An antibody Fv against a phage DUF1353 protein

The target is a DUF1353 domain-containing protein from an unclassified tailed phage (Caudoviricetes), possibly just one domain of it.

Target sequence: MEEFSFTDIPLDYVITEDKFRFREDYPTPEVTVPKGLVTDGASVPRWLQGLYPAYYKYFPAAAVHDYMYGSGLYERKECDNLFRDNMRYRLKLSWRYWLVMWVFVRLCGSSHFTKRKAEGNVIQKR

Starting Fv: VH: EVQLVESGAEVVKPGASVKMSCKASGYTFLRAFMHWIKQTPGQGLEWIGAIFPLLDVTSYTQKFKVKATLTSDKSSSTAYMQLSSLTSEDSAVYFCARSSLKGDEYIDYWGQGTSVTVSS VL: DIVMTQSPASLTVSLGQRATISCRASKSLSGPYNNYLHWYQQRPGQPPKLLIYLLSNLASGVPARFNGSGSGTDFTLNIHPVEEEDAATYYCQHLGDSPPTFGSGTKLEIK

In silico complex, binder last:
């Protein structure tokens, strides 16, 4: 995996959607999250949100993952493994985050991937 | 040395349930996927589902979502599969099998198989 | 789901000759998914055993006469020279995005 450090993300809070929008392109070695991408962070089952909130230390990895799912350009395994490796090696999170979240997307994420791929990404230009 | 030891053969009547076990040793049971695979005589291998024991998270094919239930016992390093409402179509050999955590997810060790015979 | 189709269903090969077993995917397995193709050997009365993993890597203890290759939708297991102990059923498997899928199996007999 290419060495890289995530930096602070300039975001707008989208009041009407209760979501965040990228204020500028956010480049990473594998993908660039485009300016205007609207995301609600990590897609986590309600019963797990107490331990794994949608907006937390893994947000940069989750946003890249969400963008990749909605792009239609990547297979699910590529998206999920990059999500794991961004959390594990770049964000340097404990196994309680990268392993747990990775197992969930690998075992339970197929229907969400299909839905996101069909919906596409919401890109709001301002 | 990785070993997966399955429970013994079962002969059961239609409509019954059966619960088989797979005792794991030689690796970290909690941090590896355990798969279950059906083999019918003269036919191929059919993946049923998997469990990740640390998290007790499961996934199944649509065909087996109602038929099979995967559980595990962390303290004994044992995975279980229960099959319900058995019919003659459920007569098969059932394997447990382990896969690696390194993003390569290939099955590298298999149990010896549990034969289930549903007799009318 | 990806459907893996094997051919032939069975073959008989003379000792010392070449056995060729084909596996075809219903969807192209380009890029990383091409590498998630595995081969298993199952001798009569035994569980399957990992033979080749990630397309072309030999599992521990597997002799060099086994060779896996392929790309896209078409994958091949070659055994040369065939020995008596190779009498078994061979399965390909893809363990990628969808539920793991196995090929239909190819029975190899030695004459």
């Amino acid at each position: 995996m290419e060495e890289f450090s995530f930096t602070d993300i300039p975001l707008d809070y989208v009041i009407t959607e209760d979501k965040f929008r990228f204020r500028e392109d956010y480049p990473t070695p594998e993908v660039t999250v485009p300016k205007g991408l609207v995301t609600d962070g990590a897609s986590v089952p309600r019963w797990l949100q107490g331990l794994y909130p949608a907006y937390y230390k893994y947000f940069p990895a989750a946003a890249v993952h969400d963008y990749m799912y909605g792009s239609g350009l990547y297979e699910r395994k590529e998206c999920d493994n990059l999500f794991r490796d961004n959390m594990r090696y770049r964000l340097k999170l404990s196994w309680r985050y990268w392993l747990v979240m990775w197992v969930f997307v690998r075992l339970c994420g197929s229907s969400h991937f299909t839905k996101r791929k069909a919906e596409g990404n919401v890109i709001q230009k301002r | 040395e990785v070993q997966l030891v399955e429970s013994g053969a079962e002969v059961v009547k239609p409509g019954a349930s059966v619960k088989m076990s797979c005792k794991a040793s030689g690796y970290t049971f909690l941090r590896a996927f355990m798969h279950w695979i059906k083999q019918t005589p003269g036919q191929g291998l059919e993946w049923i589902g998997a469990i990740f024991p640390l998290l007790d998270v499961t996934s199944y094919t649509q065909k087996f979502k109602v038929k099979a239930t995967l559980t595990s016992d962390k303290s004994s390093s044992t995975a279980y599969m229960q099959l319900s409402s058995l019919t003659s179509e459920d007569s098969a050999v059932y394997f447990c099998a382990r896969s690696s955590l390194k993003g390569d997810e290939y099955i590298d060790y298999w149990g010896q198989g549990t034969s289930v015979t549903v007799s009318s | 789901d990806i459907v893996m189709t094997q051919s032939p269903a069975s073959l008989t090969v003379s000792l010392g000759q070449r056995a060729t077993i084909s596996c075809r995917a219903s969807k192209s397995l380009s890029g990383p998914y091409n590498n998630y193709l595995h081969w298993y050997q199952q001798r009569p009365g035994q569980p399957p055993k990992l033979l080749i993993y990630l397309l072309s890597n030999l599992a521990s203890g597997v002799p060099a006469r086994f060779n896996g290759s392929g790309s896209g939708t078409d994958f091949t297991l070659n055994i040369h020279p065939v020995e008596e102990e190779d009498a078994a059923t061979y399965y390909c498997q893809h363990l990628g995005d969808s539920p793991p899928t196995f090929g239909s199996g190819t029975k190899l007999e030695i004459k």

The site is largely helical: a hydrophobic stretch from Trp95 to Leu107, interrupted by Arg106, lies beside a charged patch from Glu75 to Glu78. Initially the heavy chain covers the former and the light chain the latter. Fv residues are labelled heavy or light and numbered sequentially along each chain; unlabelled residues are the target's. Nothing here is measured: the structures are predicted, and every outcome rests on a computed assessment of the interface. Each trial modifies the incumbent, the best design so far.

1. With glutamine in place of heavy Arg31, isoleucine in place of light Tyr36 and threonine in place of light Asp97, predicted affinity comes out behind the incumbent's. The pose shifts: heavy 31 trades Trp95 for Leu51, light 36 leaves Lys77, and light 97 moves from beside the like-charged Glu75 to Lys92 and Trp98. Heavy Glu105 also loses its salt bridge to Arg106, so the rearrangement probably costs more than the relief of repulsion returns.

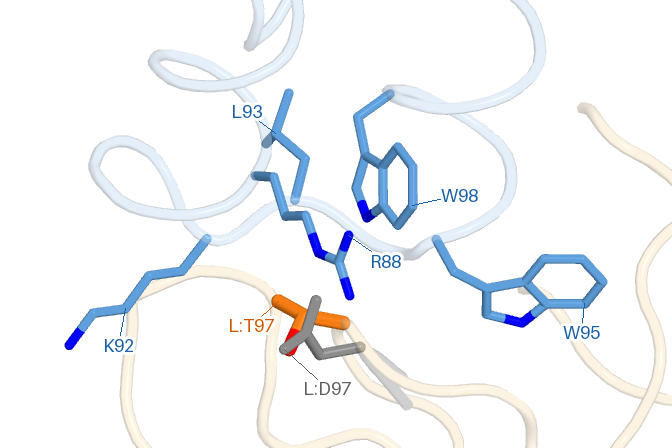
Threonine (orange) in place of light Asp97 (gray), with target Lys92 and Trp98 (blue) and the old binder laid onto the new pose. Only one of the repeated predictions is pictured each time, with dashes for its possible hydrogen bonds; the description keeps to bonds found in a majority of the models.

2. Glutamate in place of heavy Gly103 and tryptophan in place of light Gly96 perform far worse than the incumbent in the prediction. No reliable pose emerges. Heavy Gly103 had no stable contact, while light Gly96 hydrogen-bonded to Arg106 through its backbone. An indole may not fit there, or the heavy loop may need glycine's flexibility.

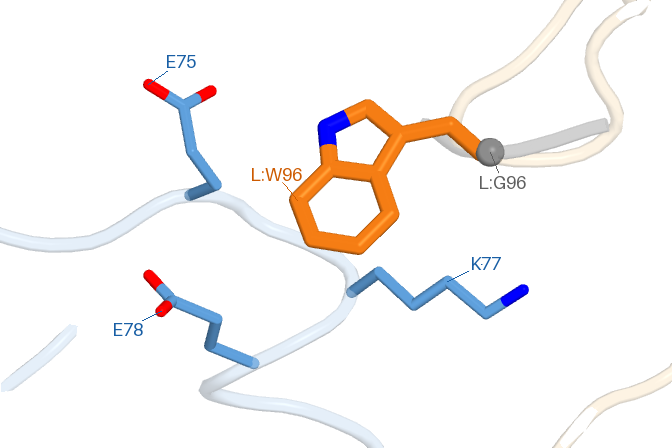
Tryptophan in place of light Gly96, with target Glu75, Lys77 and Glu78.

3. With histidine in place of heavy Phe52, arginine in place of light Pro32 and glutamine in place of light Gly96, computed affinity seems about the same as the incumbent's, which stays. Heavy His52 keeps Val103 but loses Leu99, and heavy Leu55 slips off Val100 and Val103. Light Arg32 leaves Glu78 for Glu30 and a salt bridge to Glu2. Light Gln96 retains the Arg106 bond and adds contact with Glu75 and Lys77, so glycine is not obligatory there. Polar gains plausibly offset hydrophobic losses.

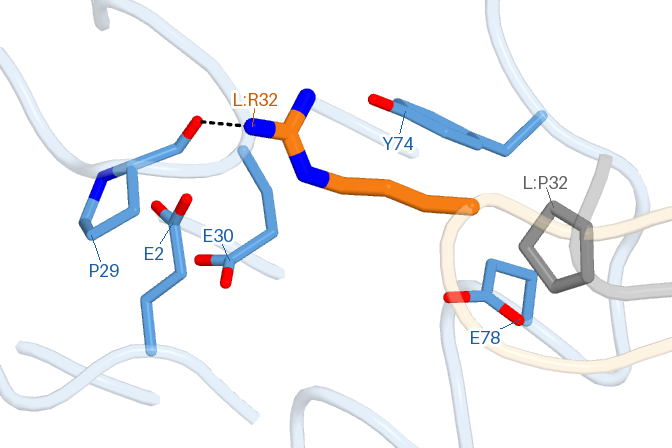
Arginine in place of light Pro32, with target Glu2, Glu30 and Glu78, the old binder laid onto the new pose.

4. Glycine in place of heavy Phe52 and aspartate in place of heavy Glu105 are expected to give far weaker binding than the incumbent. The model cannot place the Fv with confidence. Glycine removes the ring that lay on Leu99 and Val103. Aspartate keeps the charge but is a methylene shorter, perhaps too short for the salt bridges to Lys77 and Arg106.

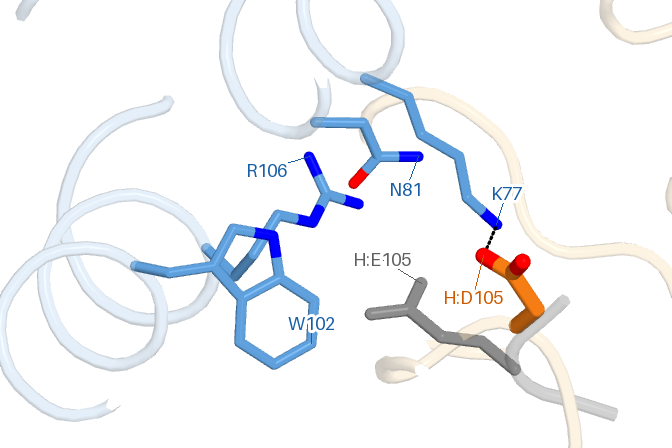
Aspartate in place of heavy Glu105, with target Lys77, Trp102 and Arg106.

5. With methionine in place of heavy Arg31, serine in place of heavy Glu105 and phenylalanine in place of light Tyr33, modelled affinity falls behind the incumbent's. Heavy Met31 sits on Leu99 rather than Trp95. Heavy Ser105 only grazes Lys77, Trp102 and Arg106, and light Phe33 moves to Tyr74 and Glu78, giving up tyrosine's hydrogen bonds to the Arg76 and Lys77 backbone. The lost polar pairing is a likely cost.

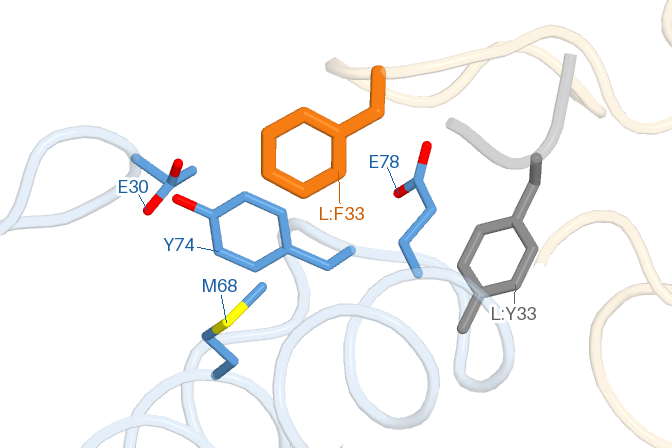
Phenylalanine in place of light Tyr33, with target Tyr74 and Glu78, the old binder laid onto the new pose.

6. Tyrosine in place of heavy Glu105 and histidine in place of light Tyr33 are predicted to fare far worse than the incumbent. The docking becomes uncertain. A bulky neutral ring cannot supply glutamate's salt bridges, and histidine may not reach the backbone that light Tyr33 bonded to.

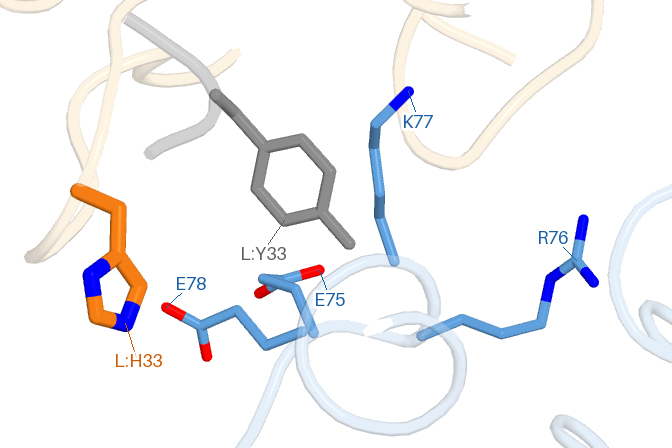
Histidine in place of light Tyr33, laid onto the earlier pose beside target Glu75, Arg76 and Lys77.

7. With lysine in place of heavy Phe33, serine in place of heavy Val57 and alanine in place of heavy Ser59, predicted affinity appears far lower than the incumbent's. There is no dependable pose. All three positions touched Leu107; heavy Phe33 also covered Trp102 and Val103, and heavy Val57 met Phe104. Putting charge and polarity against this greasy surface, close to Arg106, is the likeliest trouble.

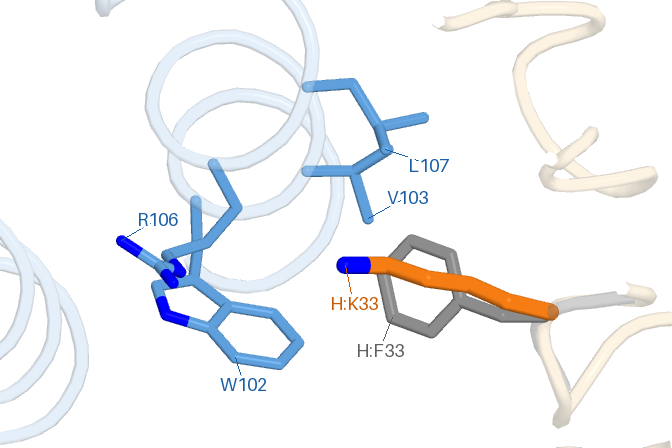
Lysine in place of heavy Phe33, laid onto the earlier pose beside target Trp102, Val103, Arg106 and Leu107.

8. Glycine in place of heavy Ser59 and asparagine in place of light Pro32 should, by the prediction, bind more strongly than the incumbent, and both swaps carry forward. The direct contacts do not explain it: heavy 59 loses its hydrogen bond to the Leu107 backbone, and light Asn32 merely brushes Glu78. Heavy Val57 gains packing on Val103 and heavy Glu105 on Lys77, though light Lys27 loses its bridge to Glu75. More flexible loops may let the Fv settle better.

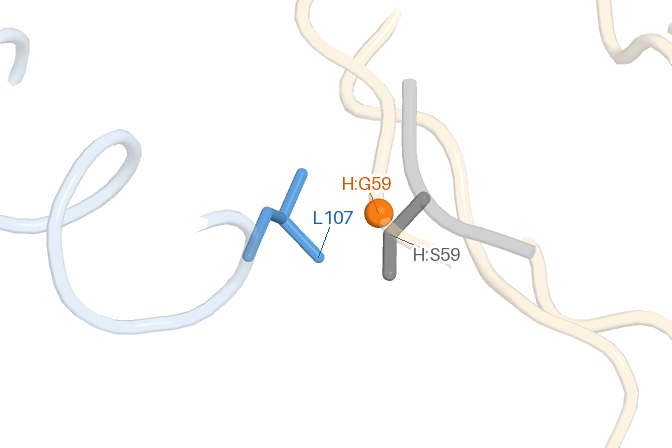
Glycine in place of heavy Ser59, with target Leu107.

9. With tryptophan in place of heavy Asp104, valine in place of light Ser30 and serine in place of light Leu95, computed affinity comes out far behind the incumbent's. No convincing complex forms. Light Ser30 had no steady contact, but light Leu95 rested against Lys77 and heavy Asp104 lay at its fringe. Lost packing and lost negative charge near that lysine could both contribute.

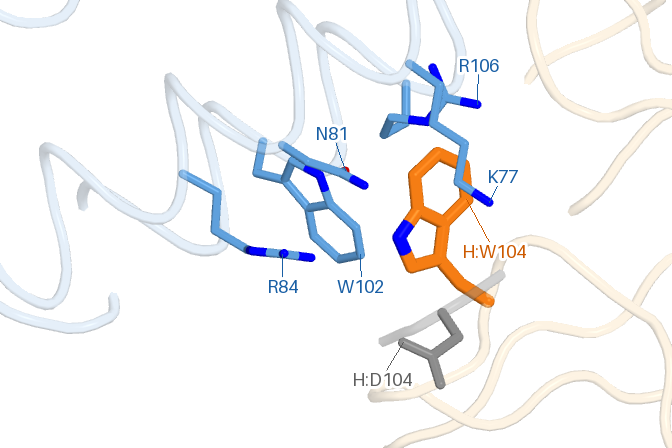
Tryptophan in place of heavy Asp104, laid onto the earlier pose beside target Lys77, Asn81 and Arg84.

10. Leucine in place of heavy Asp104 and tyrosine in place of light Asn32 perform far worse than the incumbent in the model. Yet contacts are gained: light Tyr32 lies on Glu30 and Glu78, and light Tyr33 reaches Asn81 and Asp85. These do not account for the drop. Heavy Leu104 only skims Lys77 and Arg84, basic neighbours that presumably prefer an acid.

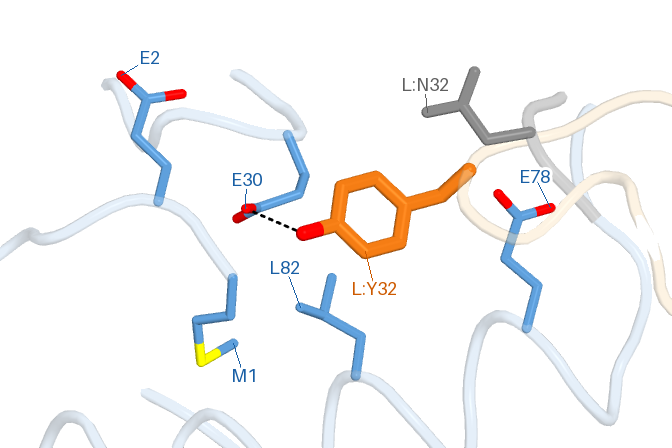
Tyrosine in place of light Asn32, with target Glu30, Glu78 and Leu82.

11. With phenylalanine in place of heavy Leu54, arginine in place of light Tyr33 and asparagine in place of light Ser98, predicted affinity looks higher than the incumbent's, and all three swaps are kept. Heavy Phe54 packs on Trp95 and Leu99, which leucine hardly reached. Light Tyr33 had by now shifted onto Glu78; arginine makes that a salt bridge and also touches Glu30. Light Asn98 gives up a hydrogen bond to Arg76 and just brushes Ser110. Heavy Asp104 now hydrogen-bonds to Asn81, and light Tyr36 to Glu78. Fuller packing and better charge matching are plausible causes, though neither is isolated.

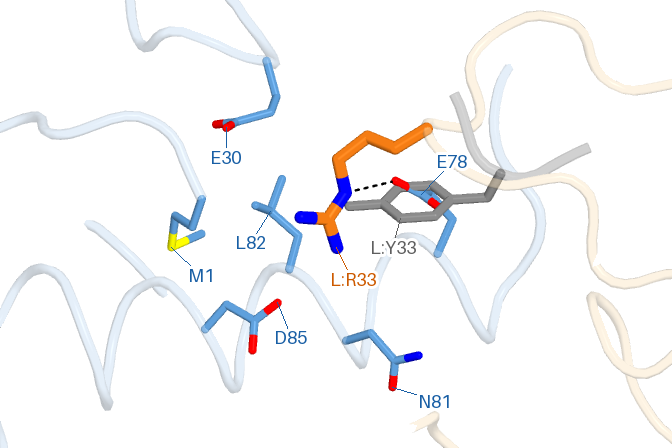
Arginine in place of light Tyr33, with target Glu30 and Glu78, the old binder laid onto the new pose.

12. Proline in place of light Asn32, tyrosine in place of light Arg33 and alanine in place of light Leu55 are expected to bind far more weakly than the incumbent. In the incumbent, light Asn32 has come to hydrogen-bond with both the side chain and backbone of Glu75; proline has no donor and just rests on Tyr74 and Glu78. Tyrosine bonds to Glu30 but forfeits the Glu78 salt bridge. Light 55 has no lasting target contact either way, which points to the two reversions.

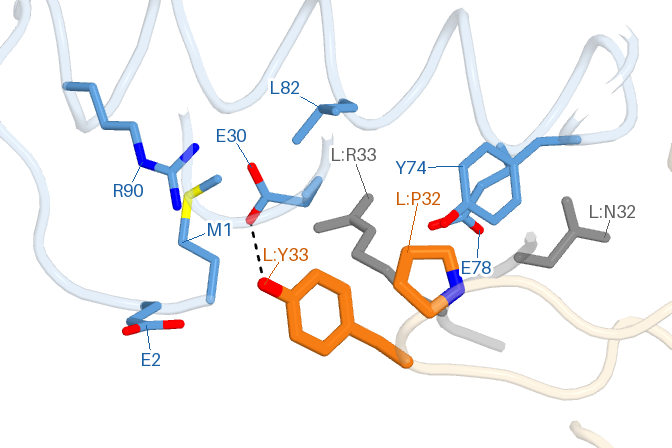
Tyrosine in place of light Arg33 and proline in place of light Asn32, with target Glu30, Tyr74 and Glu78.

13. With aspartate in place of heavy Leu55, phenylalanine in place of light Leu29 and tryptophan in place of light Tyr36, modelled affinity ends up far behind the incumbent's. The pose is unresolved. Aspartate would bury a charge against Val100 and Val103. The larger rings may crowd Glu75 and Lys77, and tryptophan lacks the hydroxyl that probably bonded to Glu78.

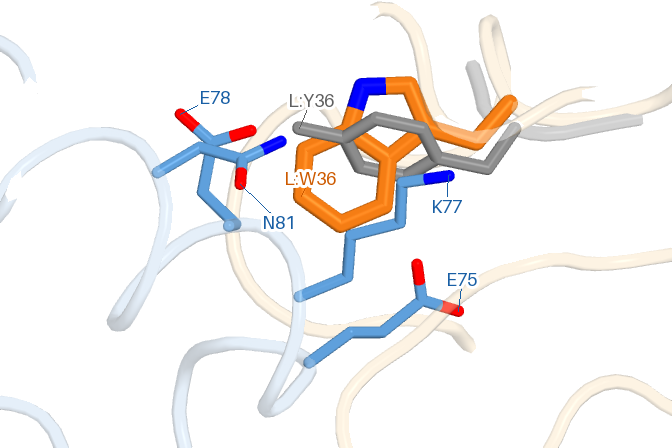
Tryptophan in place of light Tyr36, laid onto the earlier pose beside target Lys77 and Glu78.

14. Glycine in place of heavy Glu105 and serine in place of light Asn98 are predicted to do far worse than the incumbent. The model finds no trustworthy placement. Light Asn98 scarcely touched Ser110, and earlier incumbents carried serine there, so suspicion falls on losing heavy Glu105's packing on Lys77 and salt bridge to Arg106.

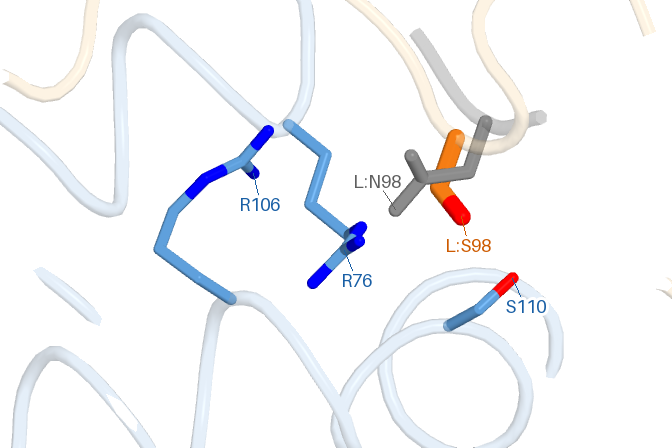
Serine in place of light Asn98, laid onto the earlier pose beside target Arg76, Arg106 and Ser110.

The best design is that of trial 11, carrying heavy Phe54 and Gly59 with light Asn32, Arg33 and Asn98. It is predicted to bind far better than the start, with moderate confidence in the interface.

Final Fv: VH: EVQLVESGAEVVKPGASVKMSCKASGYTFLRAFMHWIKQTPGQGLEWIGAIFPFLDVTGYTQKFKVKATLTSDKSSSTAYMQLSSLTSEDSAVYFCARSSLKGDEYIDYWGQGTSVTVSS VL: DIVMTQSPASLTVSLGQRATISCRASKSLSGNRNNYLHWYQQRPGQPPKLLIYLLSNLASGVPARFNGSGSGTDFTLNIHPVEEEDAATYYCQHLGDNPPTFGSGTKLEIK

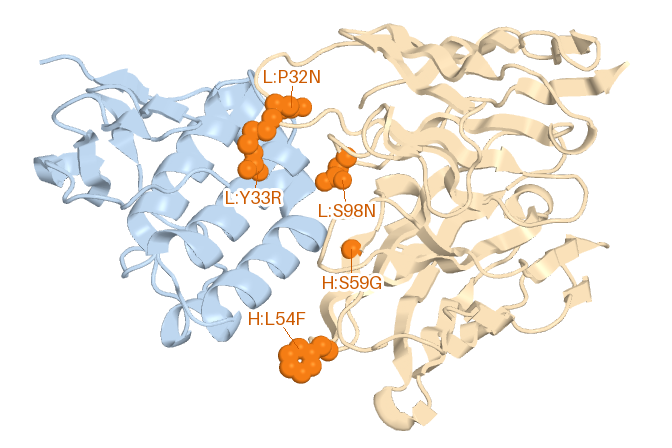
The final complex, target pale blue and binder pale orange, with side chains that differ from the start as orange spheres.

The predictions favor a binder with a hydrophobic side and a polar side, although swaps always came in groups and each preference is an inference. Against Trp95, Leu99, Val100, Trp102, Val103 and Leu107, they favor aromatics at heavy 33, 52 and 54 and aliphatics at heavy 55, 57 and 101. Facing Lys77 and Arg106, they favor glutamate at heavy 105, since every variant replacing it fared worse, with aspartate at heavy 104 for Asn81. Around Glu75 and Glu78 they favor hydrogen-bond donors and positive charge: asparagine at light 32, arginine at light 33 and tyrosine at light 36. Avoid charges on the hydrophobic face, shortening or neutralizing heavy Glu105, and bulky hydrophobes at heavy 104 or light 96.